Designing a minibinder against a Flavobacteriaceae helix-turn-helix protein

The target was a helix-turn-helix domain-containing protein from Flavobacteriaceae.

Target sequence: MSESFSLELKNKLEHLMSSEKLYLRHELRLDDIAELLDISRHHASQVINENFNLNFYDFVNAYRIEEAKAKLCSGFENSSESISDIAYQCGFNNRVSFYKAFKKITHTTPTEFMIRAA

Starting binder sequence: MSKRERILAGLTPEARKLYEDIKREYEDDKEEDDDDDDDDVDDEEILRIFLAFVAEAAMENKGIDKEKAKELFEAIEKLEQ

A model of the two together, with the target as the first chain:
């Protein structure tokens, strides 16, 4: 895959992620990305790896965690939602996946992040 | 008894249910990642995740005062060292 075509696909993928909020889909698969970009599953993986230095799951989780950080900062004043509720709203299927991704990306726990934002 | 065993022995039925749910979720998540981690490391991580969510529940005034929640959070932090 040429660098110019890979960059074109990178830009399209970033647009789709932000405009369609694909990362909020609990069942998002690499096949879905491939279909949206009209490329093979292999090329979709290649675009993600080459342009972001992430595998598919880490790429999607990065978007999910940014959404979660925003909700933790603003939701603290509205206080009706638990950390578990926020995790689910951000596309995670369970608390453990959220905790592990949050810590891997932010180097802190969701609870510590929320406490410090208070 | 270890610190982990003392914590687990003192759990209310509701807290024990949360621990078992976290443990099950951890095993499900581990299958997807296909990592071959040490079982002792897994047990410590499961406990850390569980305690983080207990601390969150305490902050929401579910029967634990804020001073106790801060102590629990600090204990979790030390386990991560």
């Amino acid at each position: 895959m040429s660098e110019s075509f890979s960059l074109e696909l990178k830009n399209k993928l970033e647009h789709l992620m932000s405009s369609e909020k694909l990362y909020l889909r609990h069942e998002l698969r690499l096949d879905d990305i491939a279909e949206l970009l009209d490329i093979s599953r292999h090329h979709a993986s290649q675009v993600i790896n080459e342009n972001f230095n992430l595998n598919f799951y880490d790429f999607v989780n990065a978007y999910r965690i940014e959404e979660a950080k925003a909700k933790l900062c603003s939701g603290f004043e509205n206080s009706s939602e638990s950390i578990s509720d926020i995790a689910y709203q951000c596309g995670f299927n369970n608390r453990v996946s959220f905790y592990k991704a949050f810590k891997k990306i932010t180097h802190t726990t969701p609870t510590e992040f929320m406490i410090r934002a208070a | 008894m270890s610190k982990r065993e003392r914590i687990l022995a003192g759990l209310t039925p509701e807290a024990r249910k949360l621990y078992e749910d976290i443990k099950r979720e951890y095993e499900d998540d581990k299958e997807e990642d296909d990592d071959d981690d040490d079982d002792d490391v897994d047990d410590e991580e499961i406990l850390r995740i569980f305690l983080a969510f207990v601390a969150e529940a305490a902050m929401e005034n579910k029967g634990i005062d804020k001073e106790k929640a801060k102590e629990l959070f600090e204990a979790i932090e030390k386990l991560e060292q």

All structures and changes in binding were computed predictions, not measurements.

Trial 1 made the mutation D33N in the binder's second helix, where Asp33 had no steady contact with the target. Predicted binding was essentially unchanged. Asn33 found no partner either, and the starting design remained the template for further mutations.

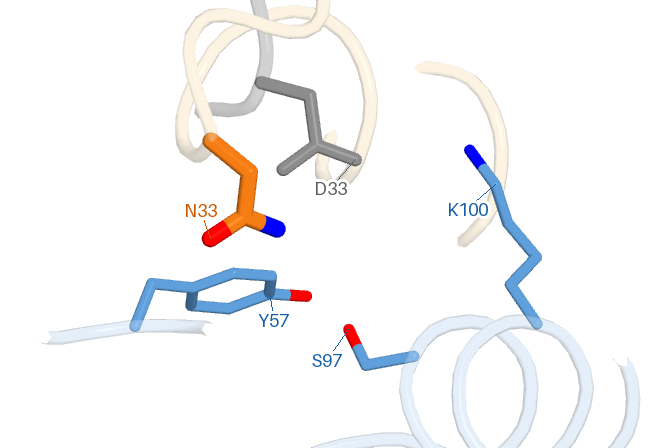
D33N near target Tyr57, Ser97 and Lys100, with the old side chain gray, the new one orange and target residues blue. Dashes in these pictures mark polar contacts in a single prediction; the text counts only contacts that most of the models share.

Trial 2 combined E25L and A52S. Glu25 had lain against target Asn94 and Val96 and formed a salt bridge with Arg95, while Ala52 made a backbone hydrogen bond to target Thr111. The variant was predicted to bind about as well and was not kept. Leu25 touched target Val96, and Ser52 met target Tyr99. The new packing may have offset the lost polar bonds.

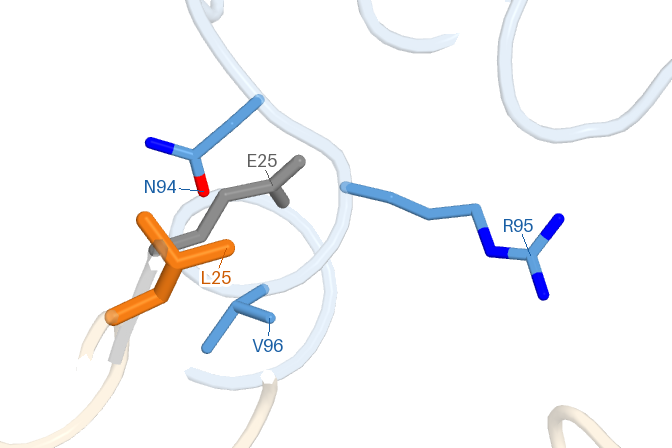
E25L beside target Asn94, Arg95 and Val96.

In trial 3, I22M, Y26L and E60H replaced residues resting on target Arg95, Val96 and Ser82, respectively. This design was predicted to bind far worse. It could not be placed reliably on the target, so no contacts were available to explain the loss.

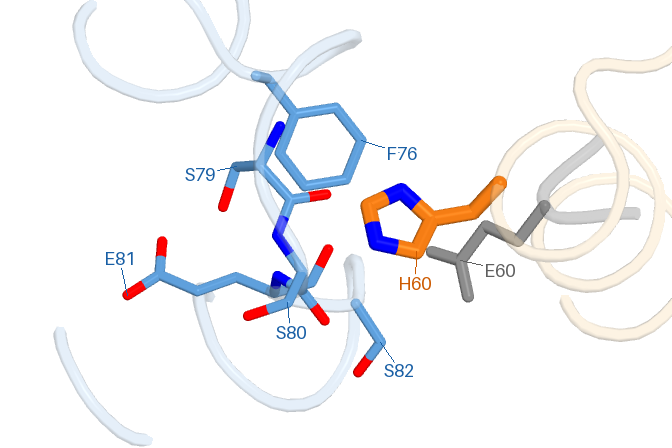
E60H near target Phe76, Glu81 and Ser82.

Trial 4 paired Y26D with D29Y. Both original residues touched target Val96, and Asp29 also formed a hydrogen bond with target Ser97 and a salt bridge with Lys100. Predicted binding was much worse, with no dependable arrangement of the complex. A charge beside the target's valine or a bulky ring at position 29 might have been responsible.

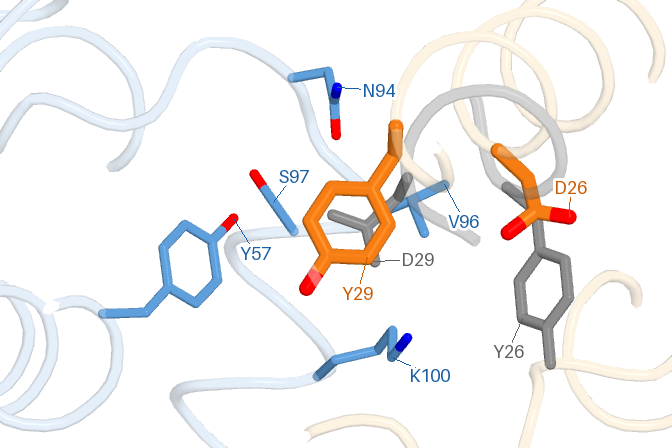
D29Y and Y26D with target Val96, Ser97 and Lys100.

Trial 5 introduced E25K, F53R and F73Y. Glu25 paired with target Arg95, Phe53 lay against target Ile83 and Arg95, and Phe73 covered target Thr111, Glu112 and Ile115. The variant was predicted to bind far worse, and its position was uncertain. Two new positive charges near the target's arginine plausibly caused repulsion.

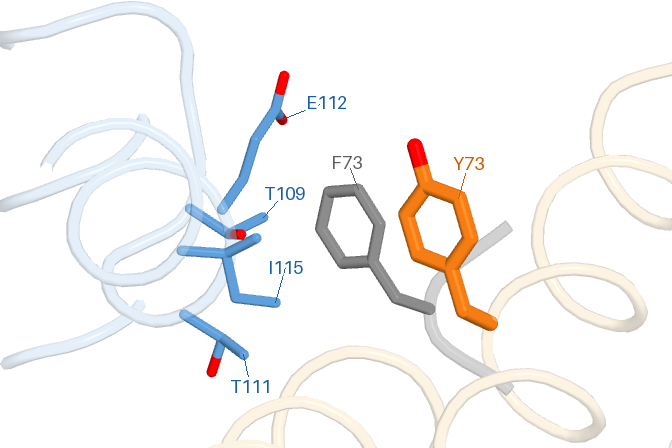
F73Y, laid onto the template's pose, with target Thr111, Glu112 and Ile115.

Trial 6 altered the third helix with I49V, A55G and E56W. Ile49 contacted target Val96 and Tyr99, Ala55 grazed target Thr111, and Glu56 hydrogen-bonded to the backbone of target Ile83. The prediction was for worse binding, without a reliable placement. Reduced packing, a helix loosened by glycine or crowding by tryptophan could each have contributed.

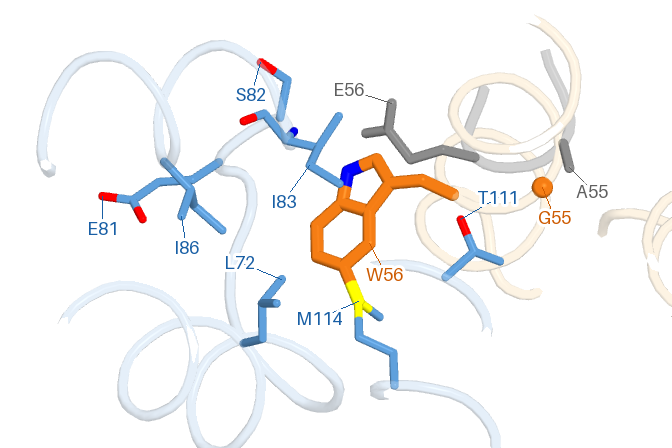
E56W and A55G near target Ser82, Ile83 and Thr111.

Trial 7 tested F53Y, E56D and E80H. Phe53 and Glu56 both touched target Ile83, and Glu80 formed a salt bridge with target Lys103. Predicted binding hardly moved, and the template stayed. Tyr53 hydrogen-bonded to the backbone of target Arg95, Asp56 touched Ile83 without the former hydrogen bond, and His80 had no steady partner. Gains and losses may have cancelled.

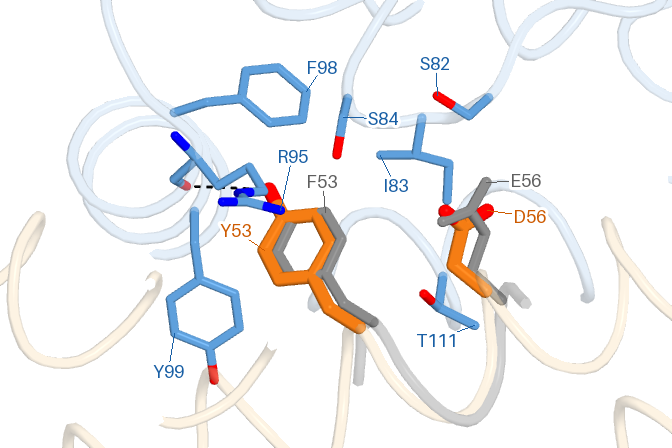
F53Y and E56D with target Ile83, Arg95 and Tyr99.

Trial 8 made D29A alone, removing the second-helix carboxylate that bonded to target Ser97 and Lys100. The variant was predicted to bind better and became the template. Ala29 still rested on Ser97, while binder Ile22 reached target Val96 and binder Glu32 reached target Tyr57. A small, helix-favoring residue probably let this helix settle better, outweighing the lost polar bonds.

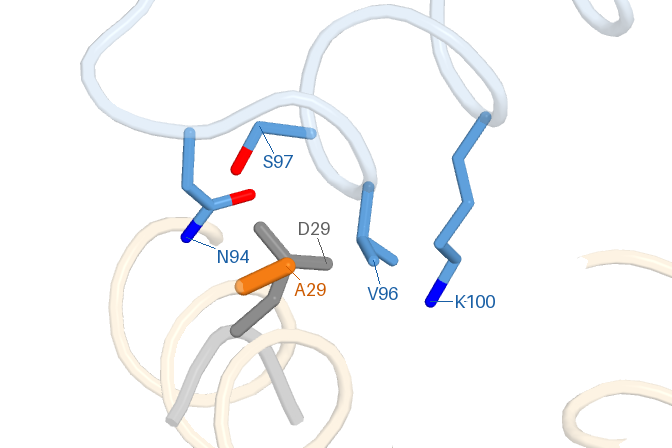
D29A beside target Val96, Ser97 and Lys100.

Trial 9 combined E25Q, D35E and E60L. Glu25 held its salt bridge to target Arg95, loop residue Asp35 hydrogen-bonded to target Asn55, and Glu60 touched target Ser82. Far worse binding was predicted. Gln25 lost Arg95, Glu35 had no steady contact, and Leu60 stayed on Ser82. The missing salt bridge was unlikely to be the whole cause, since trial 2 had tolerated its loss.

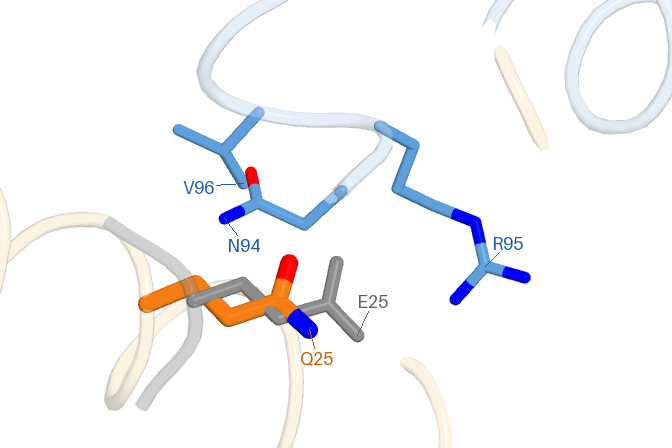
E25Q with target Asn94, Arg95 and Val96.

In trial 10, K62G and K70L replaced lysines in a loop and the fourth helix, neither in steady contact with the target. This design was predicted to bind better, and both mutations were carried forward. Gly62 remained free, but Leu70 nestled against target Glu112, Ile115 and Arg116. Leucine suits an isoleucine and the carbon stems of charged side chains, making it the likelier contributor, although it was not tested alone.

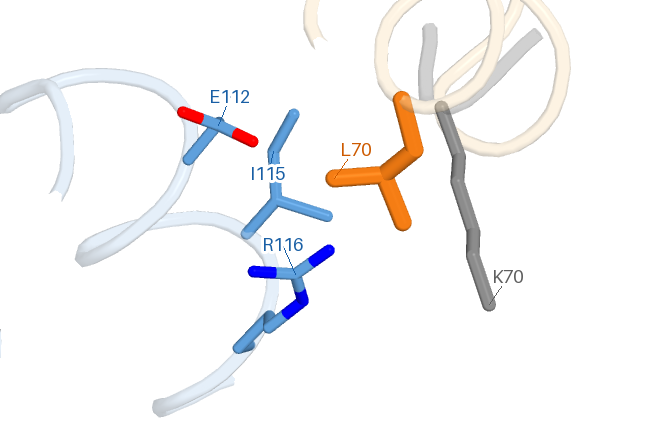
K70L with target Glu112, Ile115 and Arg116.

Trial 11 made E32Y, D35L and L70Q. Glu32 touched target Tyr57 and hydrogen-bonded to Ser97, Asp35 brushed target Asn55 and Phe56, and Leu70 occupied the patch around target Ile115. The variant was predicted to bind worse. Tyr32 lost both partners, Leu35 remained peripheral, and Gln70 only skimmed the patch, suggesting that two separate contact areas had weakened.

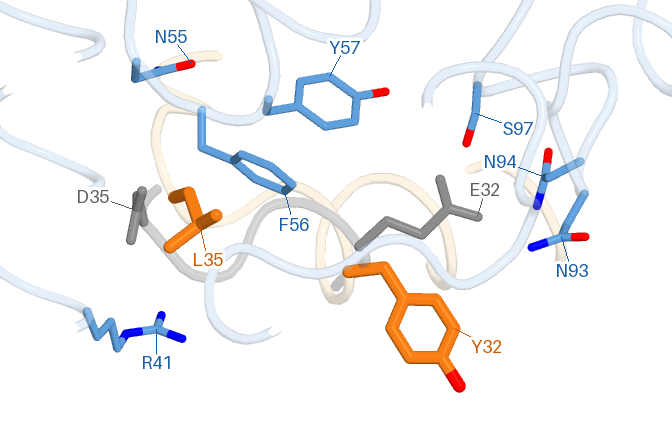
E32Y and D35L near target Asn55, Phe56, Tyr57 and Ser97.

Trial 12 introduced Y26K, M59L and L70K. Tyr26 lay against target Val96 and Lys100, while Met59 and Leu70 shared target Ile115. Predicted binding was worse, and the binder shifted on the target. Lys26 retained only Val96, Lys70 retained only Ile115, and Leu59 left that isoleucine. Exchanging packing side chains for charged ones probably loosened the fit.

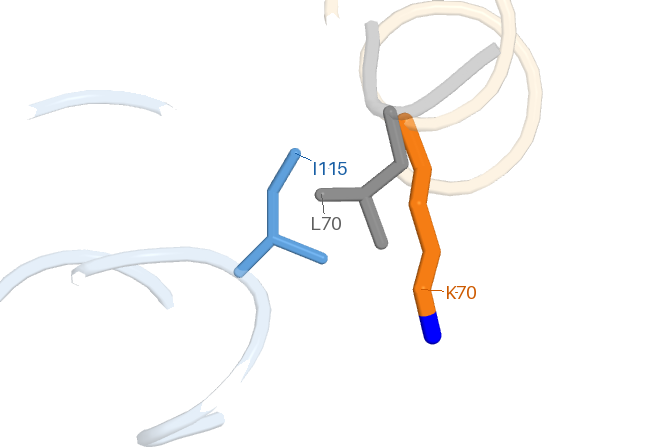
L70K beside target Ile115, with the old binder laid onto the new pose.

Trial 13 brought together D33E, E56D and F73Y. Asp33 now touched target Tyr57 but sat near the like charge of target Asp58. Glu56 contacted target Ile83 and Tyr99, and Phe73 lay on target Thr111 and Glu112. The combination was predicted to bind better and became the template. The longer Glu33 escaped Asp58 and formed a salt bridge with target Lys100, the shorter Asp56 hydrogen-bonded to target Thr111, and Tyr73 kept the existing ring contacts. The acids' lengths may have matched their partners better, though no mutation was isolated.

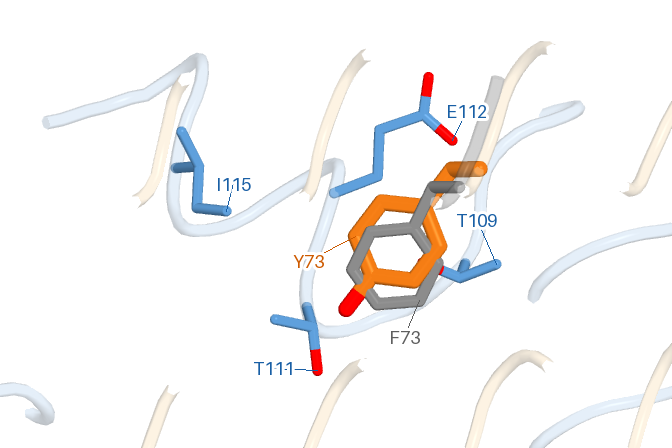
F73Y with target Thr109, Thr111, Glu112 and Ile115.

Trial 14 changed the second helix with I22V, E25L and E31A. Ile22 grazed target Arg95 and Val96, Glu25 contacted both and paired with the arginine's charge, and Glu31 had no steady partner. Better binding was predicted, so all three were kept. Val22 and Leu25 both met target Val96, Leu25 also touched target Asn94, and Ala31 stayed free. Nonpolar cover for the valine may have helped, but E25L had brought no gain alongside A52S, so any benefit appeared to depend on context.

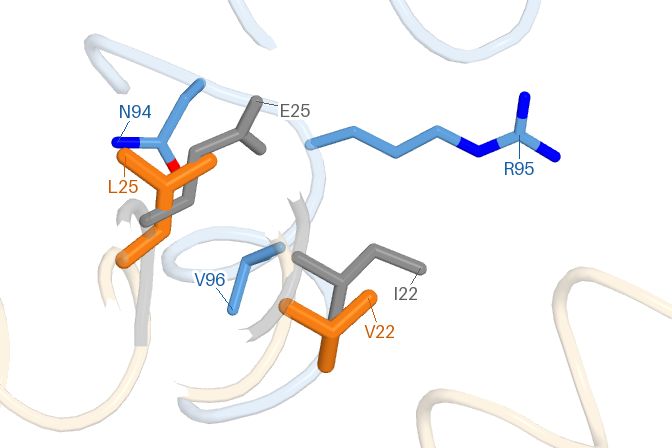
E25L and I22V near target Asn94, Arg95 and Val96.

In trial 15, D42A, D43L and E80G replaced acids in the third helix and the tail, none in steady contact with the target. The variant was predicted to bind better and took over as template. The new residues made no steady contacts either, although binder Glu45 gained packing against target Lys103. The contacts did little to explain this gain; less repulsion within a very acidic binder was one possibility.

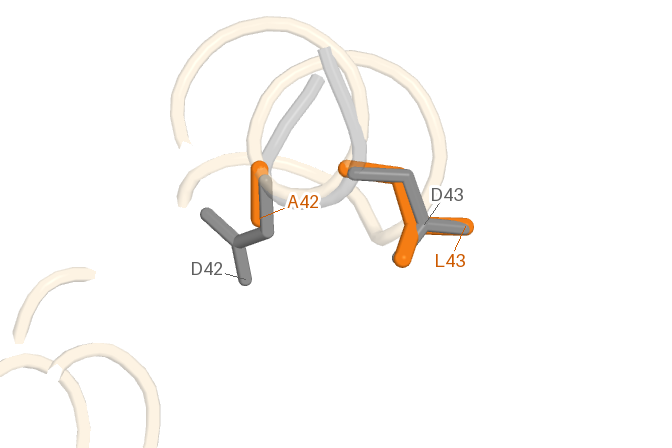
D42A and D43L, with no target residue close enough to be drawn.

Trial 16 altered the fourth helix with L70V, Y73M and E77R. Leu70 spanned target Glu112, Ile115 and Arg116, Tyr73 covered target Thr111 and Glu112, and Glu77 paired with target Lys103. This design was predicted to bind much worse. Val70 reached only Ile115, Met73 kept the ring's partners and added target Thr109, and Arg77 paired with target Glu112. The new contacts apparently could not repay the lost packing and the lost bridge to Lys103.

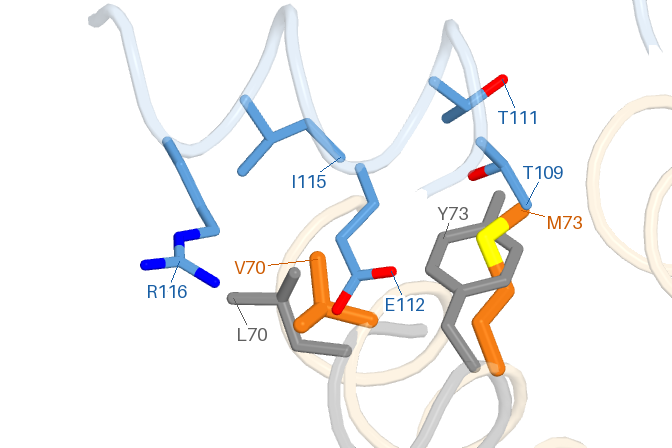
Y73M and L70V with target Thr111, Glu112, Ile115 and Arg116.

Trial 17 tested E32Q, E33Q and D56E. Glu32 and Glu33 both touched target Tyr57, and Glu33 also bonded to target Asn61 and Lys100. Asp56 linked target Arg95, Tyr99 and Thr111. Predicted binding was far worse. Gln32 only brushed Tyr57, Gln33 lost its polar bonds, and Glu56 lost the hydrogen bond to Thr111. Even conservative changes in charge and length seemed enough to upset these networks.

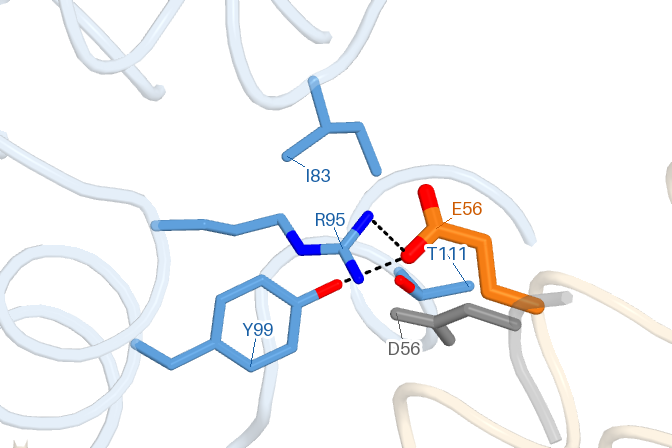
D56E among target Ile83, Arg95, Tyr99 and Thr111.

Trial 18 made E32L, E33G and L70V, replacing the glutamates on target Tyr57 and the leucine on the target's Ile115 patch. The variant was predicted to bind far worse and had no trustworthy placement. Removing the acids while shortening the leucine probably weakened both areas, in keeping with the preceding two trials.

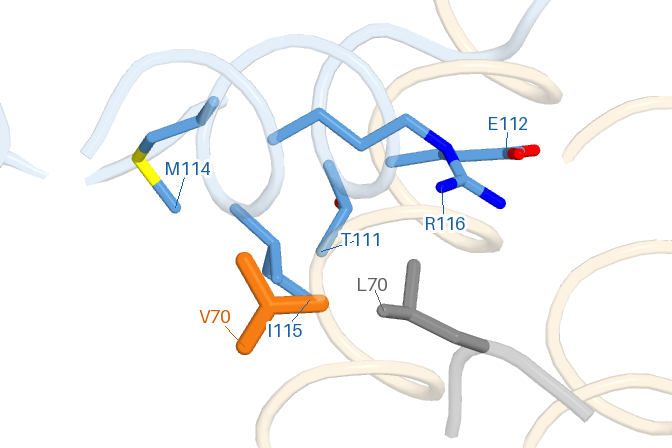
L70V, laid onto the template's pose, near target Glu112, Ile115 and Arg116.

The best design was therefore the template from trial 15, predicted to bind far better than the start and with a confidently modelled interface. It carried I22V, E25L, D29A, E31A, D33E, D42A, D43L, E56D, K62G, K70L, F73Y and E80G.

Final binder sequence: MSKRERILAGLTPEARKLYEDVKRLYEDAKAEEDDDDDDDVALEEILRIFLAFVADAAMENGGIDKEKALELYEAIEKLGQ

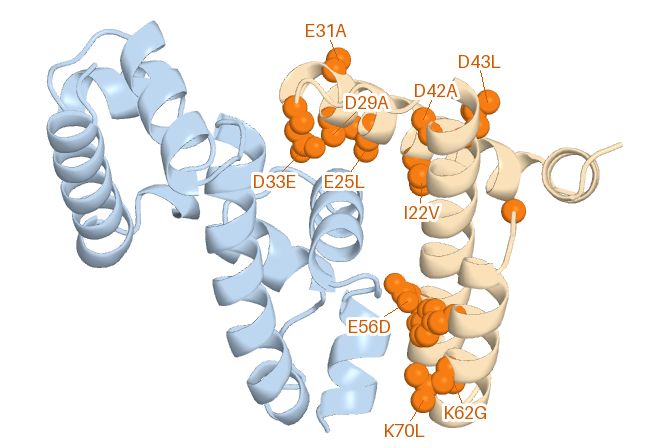
The whole final complex, with the target pale blue, the binder pale orange and side chains that differ from the start as orange spheres.

The predictions favored a binder that engaged this target with three helices. In the second helix, they favored nonpolar Val22 and Leu25 around target Val96, a small Ala29 against target Ser97, and Tyr26 against target Lys100. Glutamates at 32 and 33 lay on target Tyr57, with Glu33 also reaching target Asn61 and Lys100. In the third helix, hydrophobic Ile49 and Phe53 covered target Tyr99, while a short acid at 56 joined target Arg95, Tyr99 and Thr111. In the fourth, the preferred residues were leucine at 70 on the target's Ile115 patch and an aromatic ring at 73 over target Thr111 and Glu112. Binder Glu45 and Glu77 complemented target Lys103.

The predictions disfavored designs that put positive charges near target Arg95, replaced binder Tyr26 or Glu60, placed bulky rings at binder positions 29 or 56, removed the acids at both 32 and 33, or made position 70 shorter or polar. Because these mutations came in groups, each warning applied more firmly to the combination than to any single residue.